Q: An arginine on a strand of a Bacillaceae spore coat protein meets both an aspartate and a tyrosine of a nanobody designed against it. What else makes up this interface?

The target is: MGLRCLCGVDSKTVVNVSLKTSDCRRNGPLTITVDACASRLALSSVSATFVDQNGRNPNRSFSFSSTSIQVVSCTQDNGTCIVRLAGMGLVSGETTPRQFIIAFRNNPDPAADQIIRFSITGFVDLVRIAYLKPDLTFIGCL

The starting nanobody is: QVQLQESGGGLVQAGGSLRLSCAASGSISSIDSMGWYRQAPGKQREFVAISYGGILFYAGSVKGRFTISRDNAKNTVYLQMNSLEPEDTAVYYCNVYTIYDNYWGQGTQVTVSA

Folding the sequences together gives this model.
């Protein structure tokens, strides 16, 4: 018998994004896999892969895997839900975890769900809202 | 536009305490997170503590010694730093996030002498 998840995300999606790295912007697909629940932080995880499709030198593609999820939080307003994640994780090629923050917005149909924040401290930041296709699977966001 | 005012840095002996403050002003209608980062000379800026989504989160190196707190009515975040060690010497930066906006203070120097 397990507690039902009242706040979370369980989804894999691919979305074209624009990321600000150090002093430049790069565009390409970001694949995000999230299995996160506020009542099961130790079992929650996030991974992401970004492929830099318009970079020359240096190439800014990377993989990211969470090492701990410390925040899963939901805010609801008139059919809109924001799910916030934060914790620590490893960028490919690095051995010291970085802090990360991700926020998703679940919009009622037909409006697309969104990534509204994606930040790995000292490494990358999302430049603008990314619109998801397919939409995320939100859990308990009512 | 948001302005951040840090205070409370200084010189302290190892084992001592300091309390940092950061007040946010200006267009502060939707502050989402407030936190502290630090940067020692020649190193990258590193995470110290954050208040986000109603939860407090700490870097492992400061857990148990530092306490973050937040006064939402004043849009102010505090960092109580106890049991300071020379390795805590750094410029400490306040960080505030709103949706799409990320604001940094100018930093306050904390120096811990042996």
């Amino acid at each position: 018998m397990g507690l039902r998840c009242l706040c979370g995300v369980d989804s894999k999606t691919v979305v074209n994004v624009s990321l600000k790295t150090s002093d430049c912007r790069r565009n390409g697909p970001l694949t995000i896999t999230v299995d996160a629940c506020a009542s099961r932080l130790a079992l929650s995880s996030v991974s992401a892969t970004f492929v830099d499709q318009n970079g020359r030198n240096p190439n800014r593609s990377f993989s990211f895997s969470s090492t701990s999820i410390q925040v899963v939080s939901c805010t609801q307003d008139n059919g809109t839900c924001i799910v916030r994640l934060a914790g620590m994780g490893l960028v490919s090629g690095e051995t010291t975890p970085r802090q990360f923050i991700i926020a998703f917005r679940n919009n009622p149909d037909p409006a697309a769900d969104q990534i509204i924040r994606f930040s790995i401290t000292g490494f990358v930041d999302l430049v603008r809202i990314a619109y998801l296709k397919p939409d995320l699977t939100f859990i308990g966001c009512l | 536009q948001v302005q951040l005012q840090e205070s409370g840095g200084g010189l302290v002996q190892a084992g001592g305490s300091l309390r940092l403050s950061c007040a946010a002003s200006g267009s502060i209608s939707s502050i989402d997170s407030m936190g502290w980062y630090r940067q020692a000379p020649g190193k990258q800026r590193e995470f110290v503590a954050i208040s986000y989504g109603g939860i407090l989160f700490y870097a492992g190196s400061v857990k148990g010694r530092f306490t973050i707190s937040r006064d939402n009515a004043k849009n102010t975040v505090y960092l109580q730093m106890n049991s300071l060690e020379p390795e805590d010497t750094a410029v400490y930066y306040c960080n505030v996030y709103t949706i799409y906006d990320n604001y940094w203070g100018q930093g306050t120097q904390v120096t811990v002498s042996a």

A: All structures and binding effects here come from computed models, not measurements. Numbering runs sequentially along each chain, without an antibody scheme.

That arginine is target R84. Binder D32, in CDR1, forms salt bridges with it and with target R117. In CDR2, Y52 lies against target R84, A86 and I101, the G53 backbone hydrogen-bonds to target S73, I55 touches target V71, and F57 covers target Q70, G87 and M88. Framework residues Y37 and F47 meet target Q99, and Y97 in CDR3 rests on target R117.

Q: As a first step, how would the binder mutations I50F, Y52Q and Y100R change the interaction?

A: They are predicted to weaken it greatly. The variant has no reliable pose, so its contacts are unknown. Losing the Y52 ring from target R84, A86 and I101 is a plausible cause, but the three mutations cannot be separated.

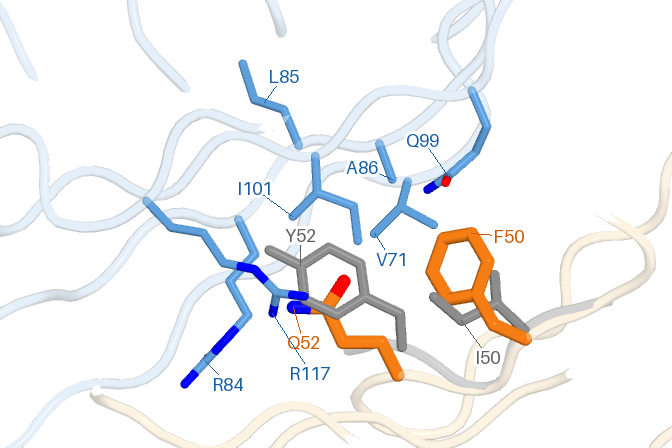
Y52Q and I50F overlaid on the earlier pose, with old side chains gray, new ones orange, and target residues, including R84, Q99 and I101, blue. Only one of the repeated predictions is pictured each time, with dashes for its possible hydrogen bonds; the text goes by what most predictions agree on, which may be fewer bonds.

Q: Is my colleague right that D32P, I55G and Y97N together bind more poorly than the running best?

A: Yes, predicted binding is far poorer, and the model cannot place the variant with confidence. Proline cannot make the D32 salt bridges, glycine has no side chain for target V71, and asparagine offers target R117 no ring. Any of these could matter.

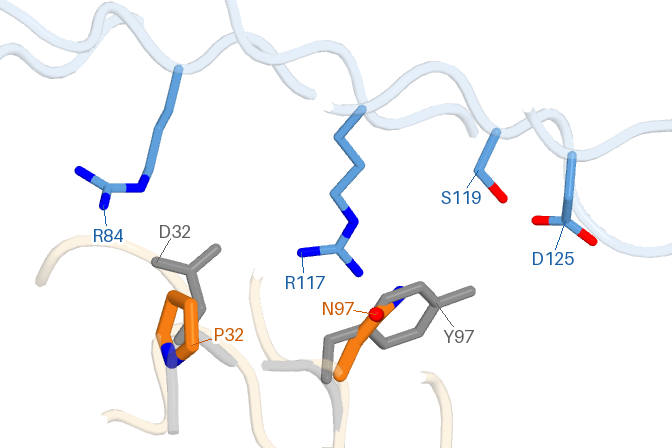
Y97N and D32P overlaid on the earlier pose, near target R84, R117 and D125.

Q: True or false: the I55K, I99L variant binds less tightly than the running best.

A: False; it is predicted to bind more tightly and becomes the running best. K55 still touches target V71, presumably through its hydrocarbon stem, and L99 only grazes target I116, as I99 does. The gains lie elsewhere: Y37 settles against target Q99, F57 reaches target A86, and Y97 hydrogen-bonds to target D125. Neither mutation can take sole credit.

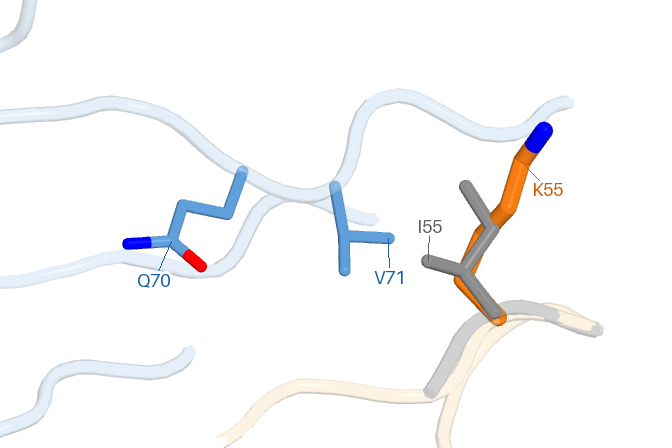
I55K beside target Q70 and V71.

Q: Does Y58R weaken or strengthen the association?

A: Neither, by prediction, so Y58 stays. The tyrosine merely brushes target Q70 and arginine finds no lasting partner, which suggests a peripheral position.

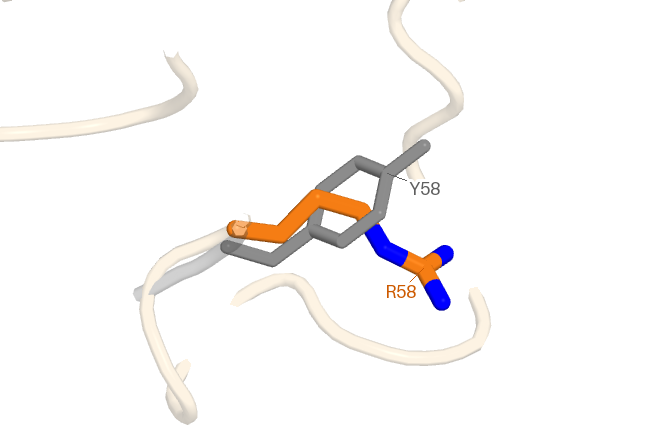
Y58R, with no target residue close enough to draw.

Q: I need a short answer for my report: what is the expected effect of S33T with Y52D?

A: Binding is expected to fall sharply, with no dependable pose. In the running best, S33 hydrogen-bonds to target R117, while Y52 supplements its packing with a hydrogen bond to the target I102 backbone. Aspartate might seem to suit target R84, but it probably sits badly beside the nonpolar A86 and I101. S33T may contribute too.

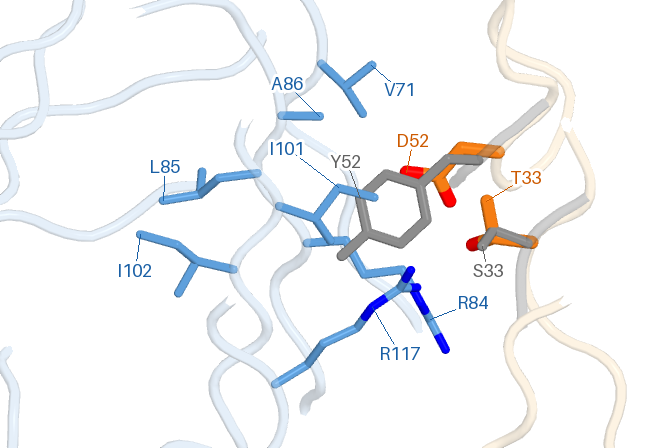
Y52D and S33T overlaid on the earlier pose, by target R84, I101 and R117.

Q: How would S33D and Y97D change the interaction?

A: They would weaken it greatly in the model, leaving the pose uncertain. Y97 lies on target R117 and hydrogen-bonds to target S119 and D125. Extra acids near an arginine evidently do not suffice, perhaps because the ring is lost or target D125 repels them.

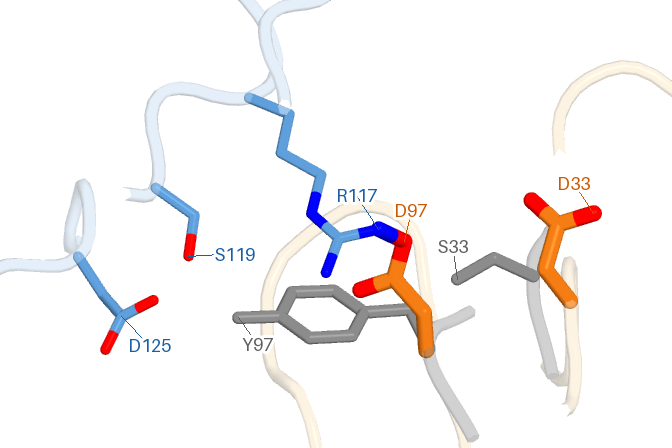
Y97D and S33D with target R117, S119 and D125.

Q: My colleague thinks the K55R, Y97K, L99I variant binds more poorly than the running best. Is that so?

A: Yes, far more poorly by prediction, and no trustworthy pose emerges. K55R keeps the charge and L99I restores the starting residue, so suspicion falls on Y97K, which would put a positive charge beside target R117. This step does not isolate it.

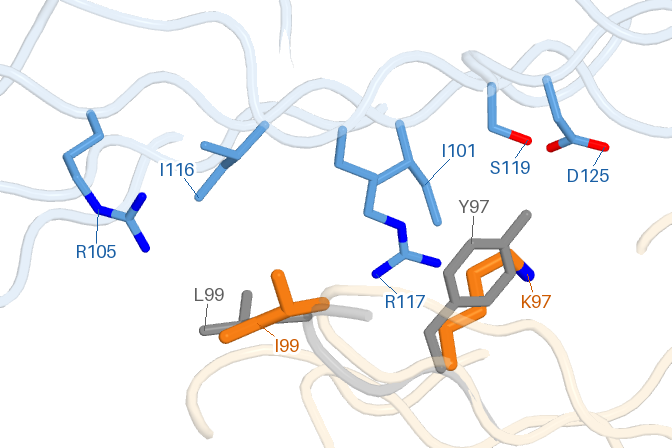
Y97K and L99I overlaid on the earlier pose, near target I116, R117 and D125.

Q: True or false: K55G loosens binding relative to the running best.

A: True, predicted binding is weaker. Glycine gives up target V71, and Y37 loses its hydrogen bond and packing with target Q99. Y100 picks up target R105 and I129, apparently without making up the difference.

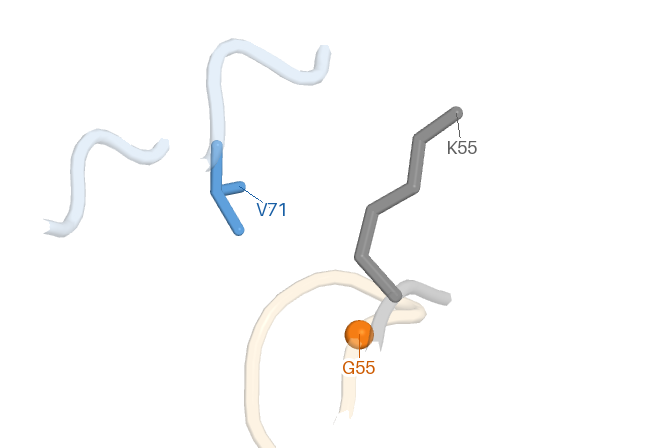
K55G beside target V71.

Q: Do G53S, F57N and L99T weaken or strengthen the association?

A: They weaken it severely in the prediction, which settles on no clear pose. A small polar asparagine may cover target Q70 and A86 less well than F57 does. Serine could also disturb the binder backbone where it bonds to target S73, and L99T cannot be excluded.

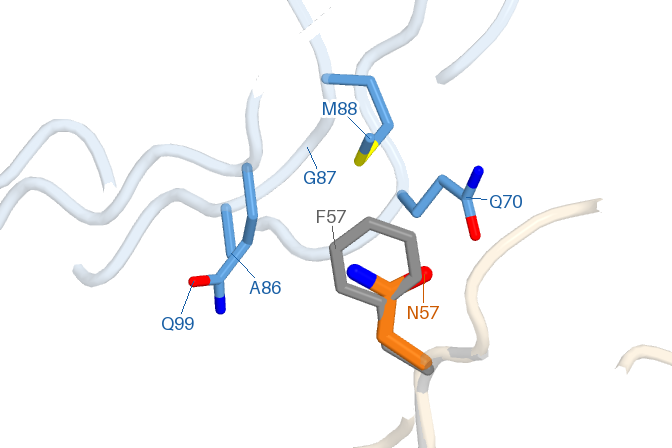
F57N overlaid on the earlier pose, by target Q70, A86 and M88.

Q: Briefly, what is the expected effect of F57M?

A: It is expected to enhance binding, and it joins the running best. Methionine keeps target Q70 and A86 and adds G87 and M88, although Y37 packs less against target Q99. A flexible nonpolar chain probably follows this surface better than a rigid ring.

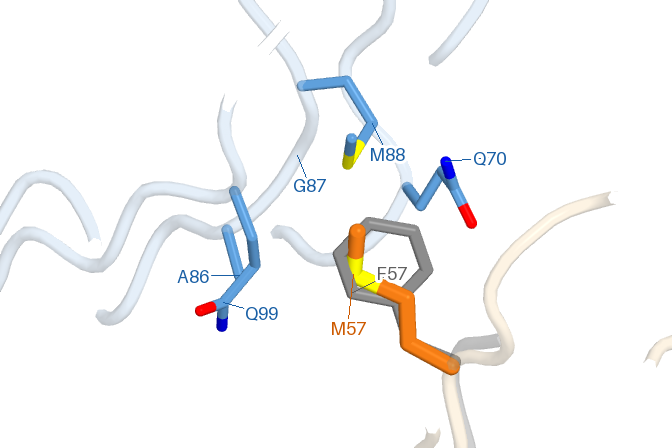
F57M with target Q70, A86, G87 and M88.

Q: How would Y52R change the interaction?

A: It would greatly weaken predicted binding, leaving no credible pose. This single mutation shows that binder position 52 is sensitive. The likely trouble is a positive charge next to target R84 and over the nonpolar A86 and I101.

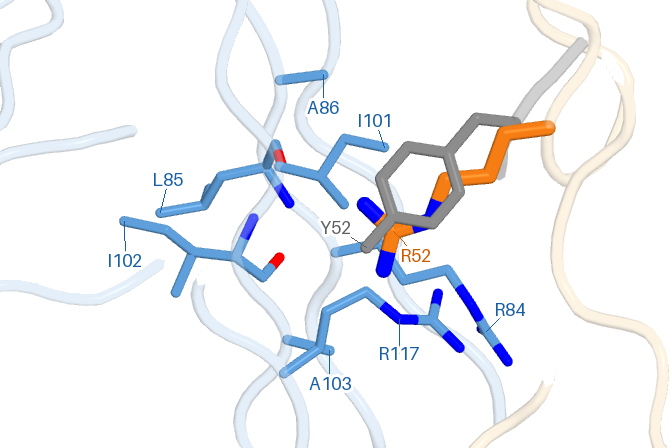
Y52R overlaid on the earlier pose, near target R84, A86 and I101.

Q: Does I50L with G53Q bind more poorly than the running best, as my colleague believes?

A: No, computed binding is comparable, and neither mutation is kept. L50 turns a glancing contact with target I101 into packing. Q53 hydrogen-bonds to target S73, as the glycine backbone does, and lies against V71, S73 and R84. Elsewhere, Y52 gains target V71 but loses its bond to target I102. The added contacts bring no net benefit.

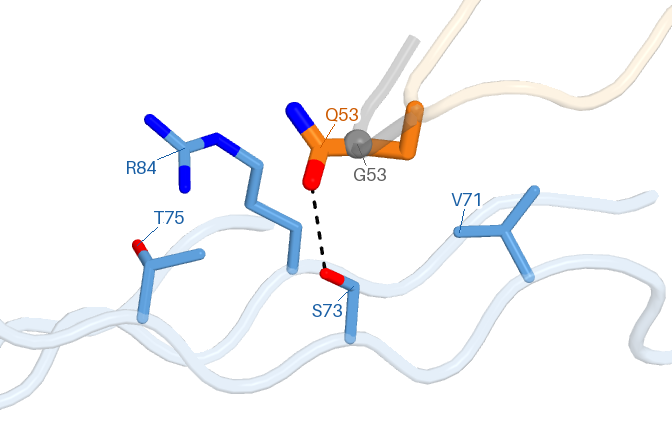
G53Q with target V71, S73 and R84.

Q: True or false: K55F binds less tightly than the running best.

A: True, and the predicted loss is large. Phenylalanine keeps target V71 and adds S73, so the contacts do not explain the result.

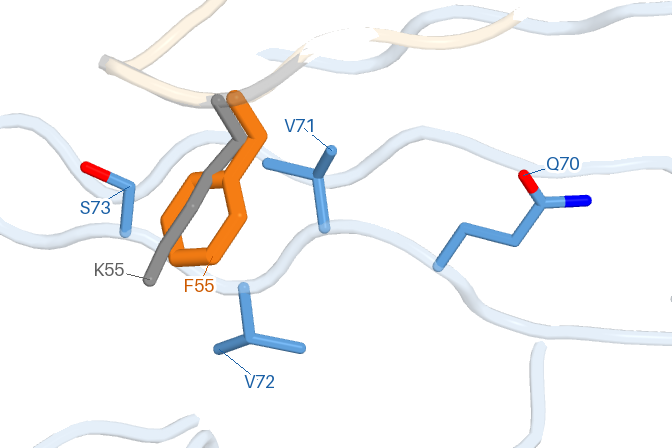
K55F beside target V71 and S73.

Q: Does Y52F with Y100T weaken or strengthen the association?

A: It weakens the modelled association. F52 keeps target R84 and A86 and gains V71, but loses I101 and, lacking a hydroxyl, the bond to the I102 backbone. T100 only skims target V127 and I129, whereas Y100 rests on I129. Either mutation could be responsible.

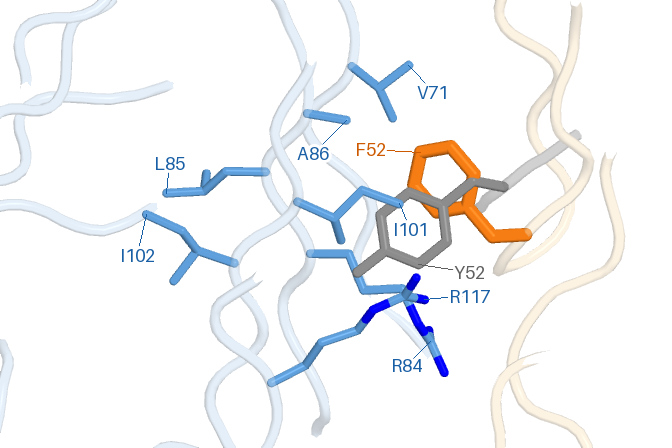
Y52F among target V71, R84, A86, I101 and I102.

Q: For my report, what should D32S with I50Q do to binding?

A: It is expected to diminish binding greatly, and the variant cannot be placed reliably. Serine removes the charge that pairs with target R84 and R117, while glutamine brings a polar group toward target I101. Both are plausible costs.

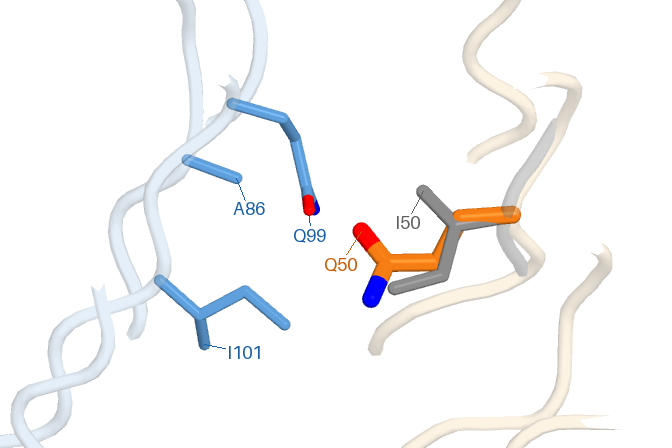
I50Q overlaid on the earlier pose, by target A86, Q99 and I101.

Q: How would Y58H and N102T change the interaction?

A: They are predicted to weaken it. Binder position 58 has no steady partner before or after. T102 loses the faint touch N102 makes on target D125, and Y97 loses its hydrogen bond to that residue. A local shift in CDR3 is possible, but the cause is unclear.

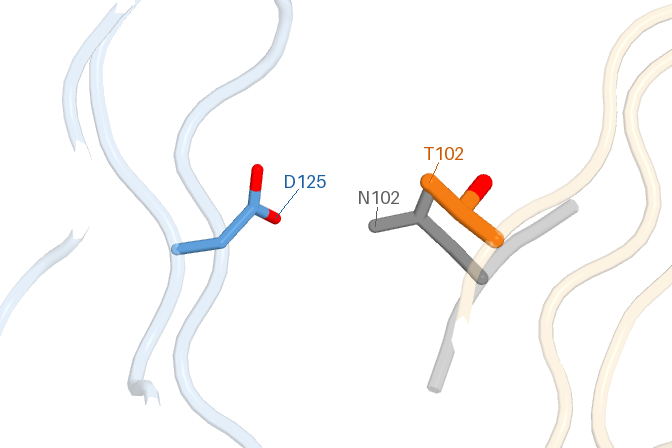
N102T near target D125.

Q: My colleague expects I50N with Y100F to bind more poorly than the running best. Do you agree?

A: Yes, that is the prediction, despite several new contacts. N50 hydrogen-bonds to target Q99, which I50 hardly reaches. F100 extends from target I129 onto V127 and R128, with a backbone hydrogen bond to target K20. Y37 and Y97 gain bonds to target T121, while Y97 loses target D125. These contacts give no clear reason for the decline.

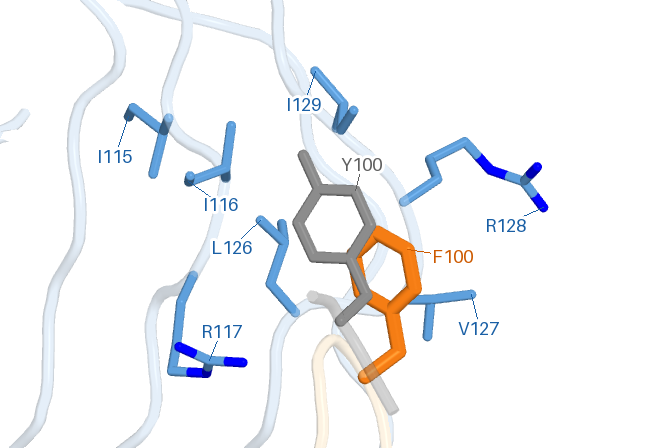
Y100F with target V127, R128 and I129.

Q: True or false: the Y52L, Y58F, Y97F variant binds less tightly than the running best.

A: False; it is predicted to bind more tightly, and all three mutations are kept. L52 holds target R84 and I101 without the A86 contact or I102 bond. F97 stays on target R117 without the bonds to S119 and D125. F58 grazes target Q70, and D32 gains packing against target R84. Those tyrosine hydrogen bonds therefore seem dispensable in this combination, though no single mutation can be credited.

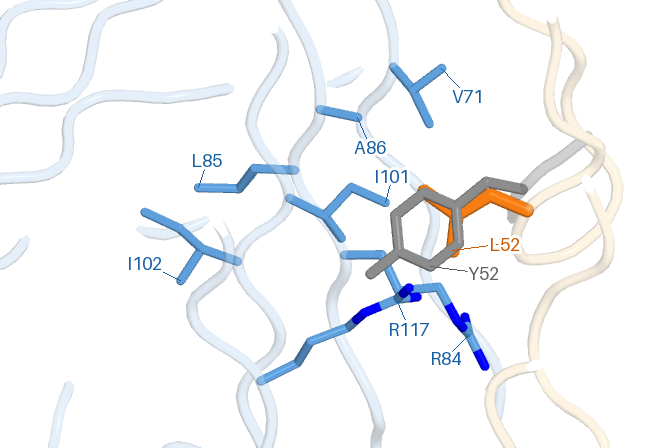
Y52L among target R84, A86 and I101.

Q: Which design is best overall?

A: The one carrying Y52L, I55K, F57M, Y58F, Y97F and I99L. It has a confidently modelled interface and is predicted to bind far better than the start.

Its sequence is: QVQLQESGGGLVQAGGSLRLSCAASGSISSIDSMGWYRQAPGKQREFVAISLGGKLMFAGSVKGRFTISRDNAKNTVYLQMNSLEPEDTAVYYCNVFTLYDNYWGQGTQVTVSA

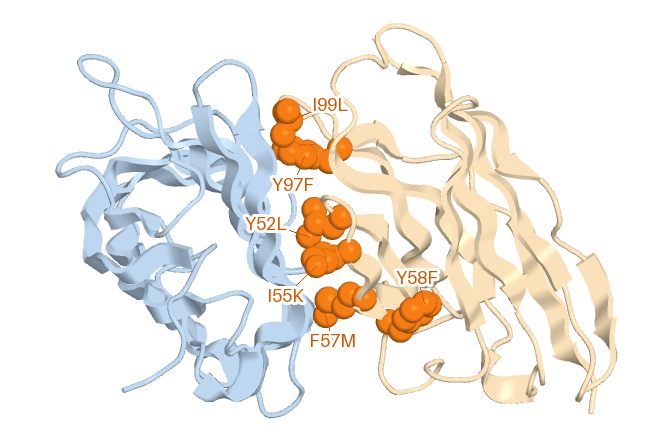
The whole final complex, with the target pale blue, the binder pale orange, and side chains that differ from the start as orange spheres.

Q: What does this target want from a binder?

A: The predictions favor nonpolar packing across its strands, with a few polar anchors. In the best design, D32 forms a salt bridge with target R84, and S33, Y37 and the G53 backbone hydrogen-bond to target R117, Q99 and S73 respectively.

For packing, they favor leucine at 52 against target R84 and I101, an aromatic ring at 97 on target R117, and methionine at 57 across target Q70, A86, G87, M88 and Q99. That methionine is the only gain traced to one mutation. At 55, beside target V71, lysine fares better than glycine or phenylalanine. F47 and L99 add contacts with target Q99 and I82 respectively, while position 58 appears peripheral.

The predictions argue against arginine at 52. On the less direct evidence of combined mutations, they also disfavor aspartate or glutamine there, charged or small polar residues at 97, polar residues at 50, and removing the acid at 32. Extra contacts alone do not promise better predicted binding.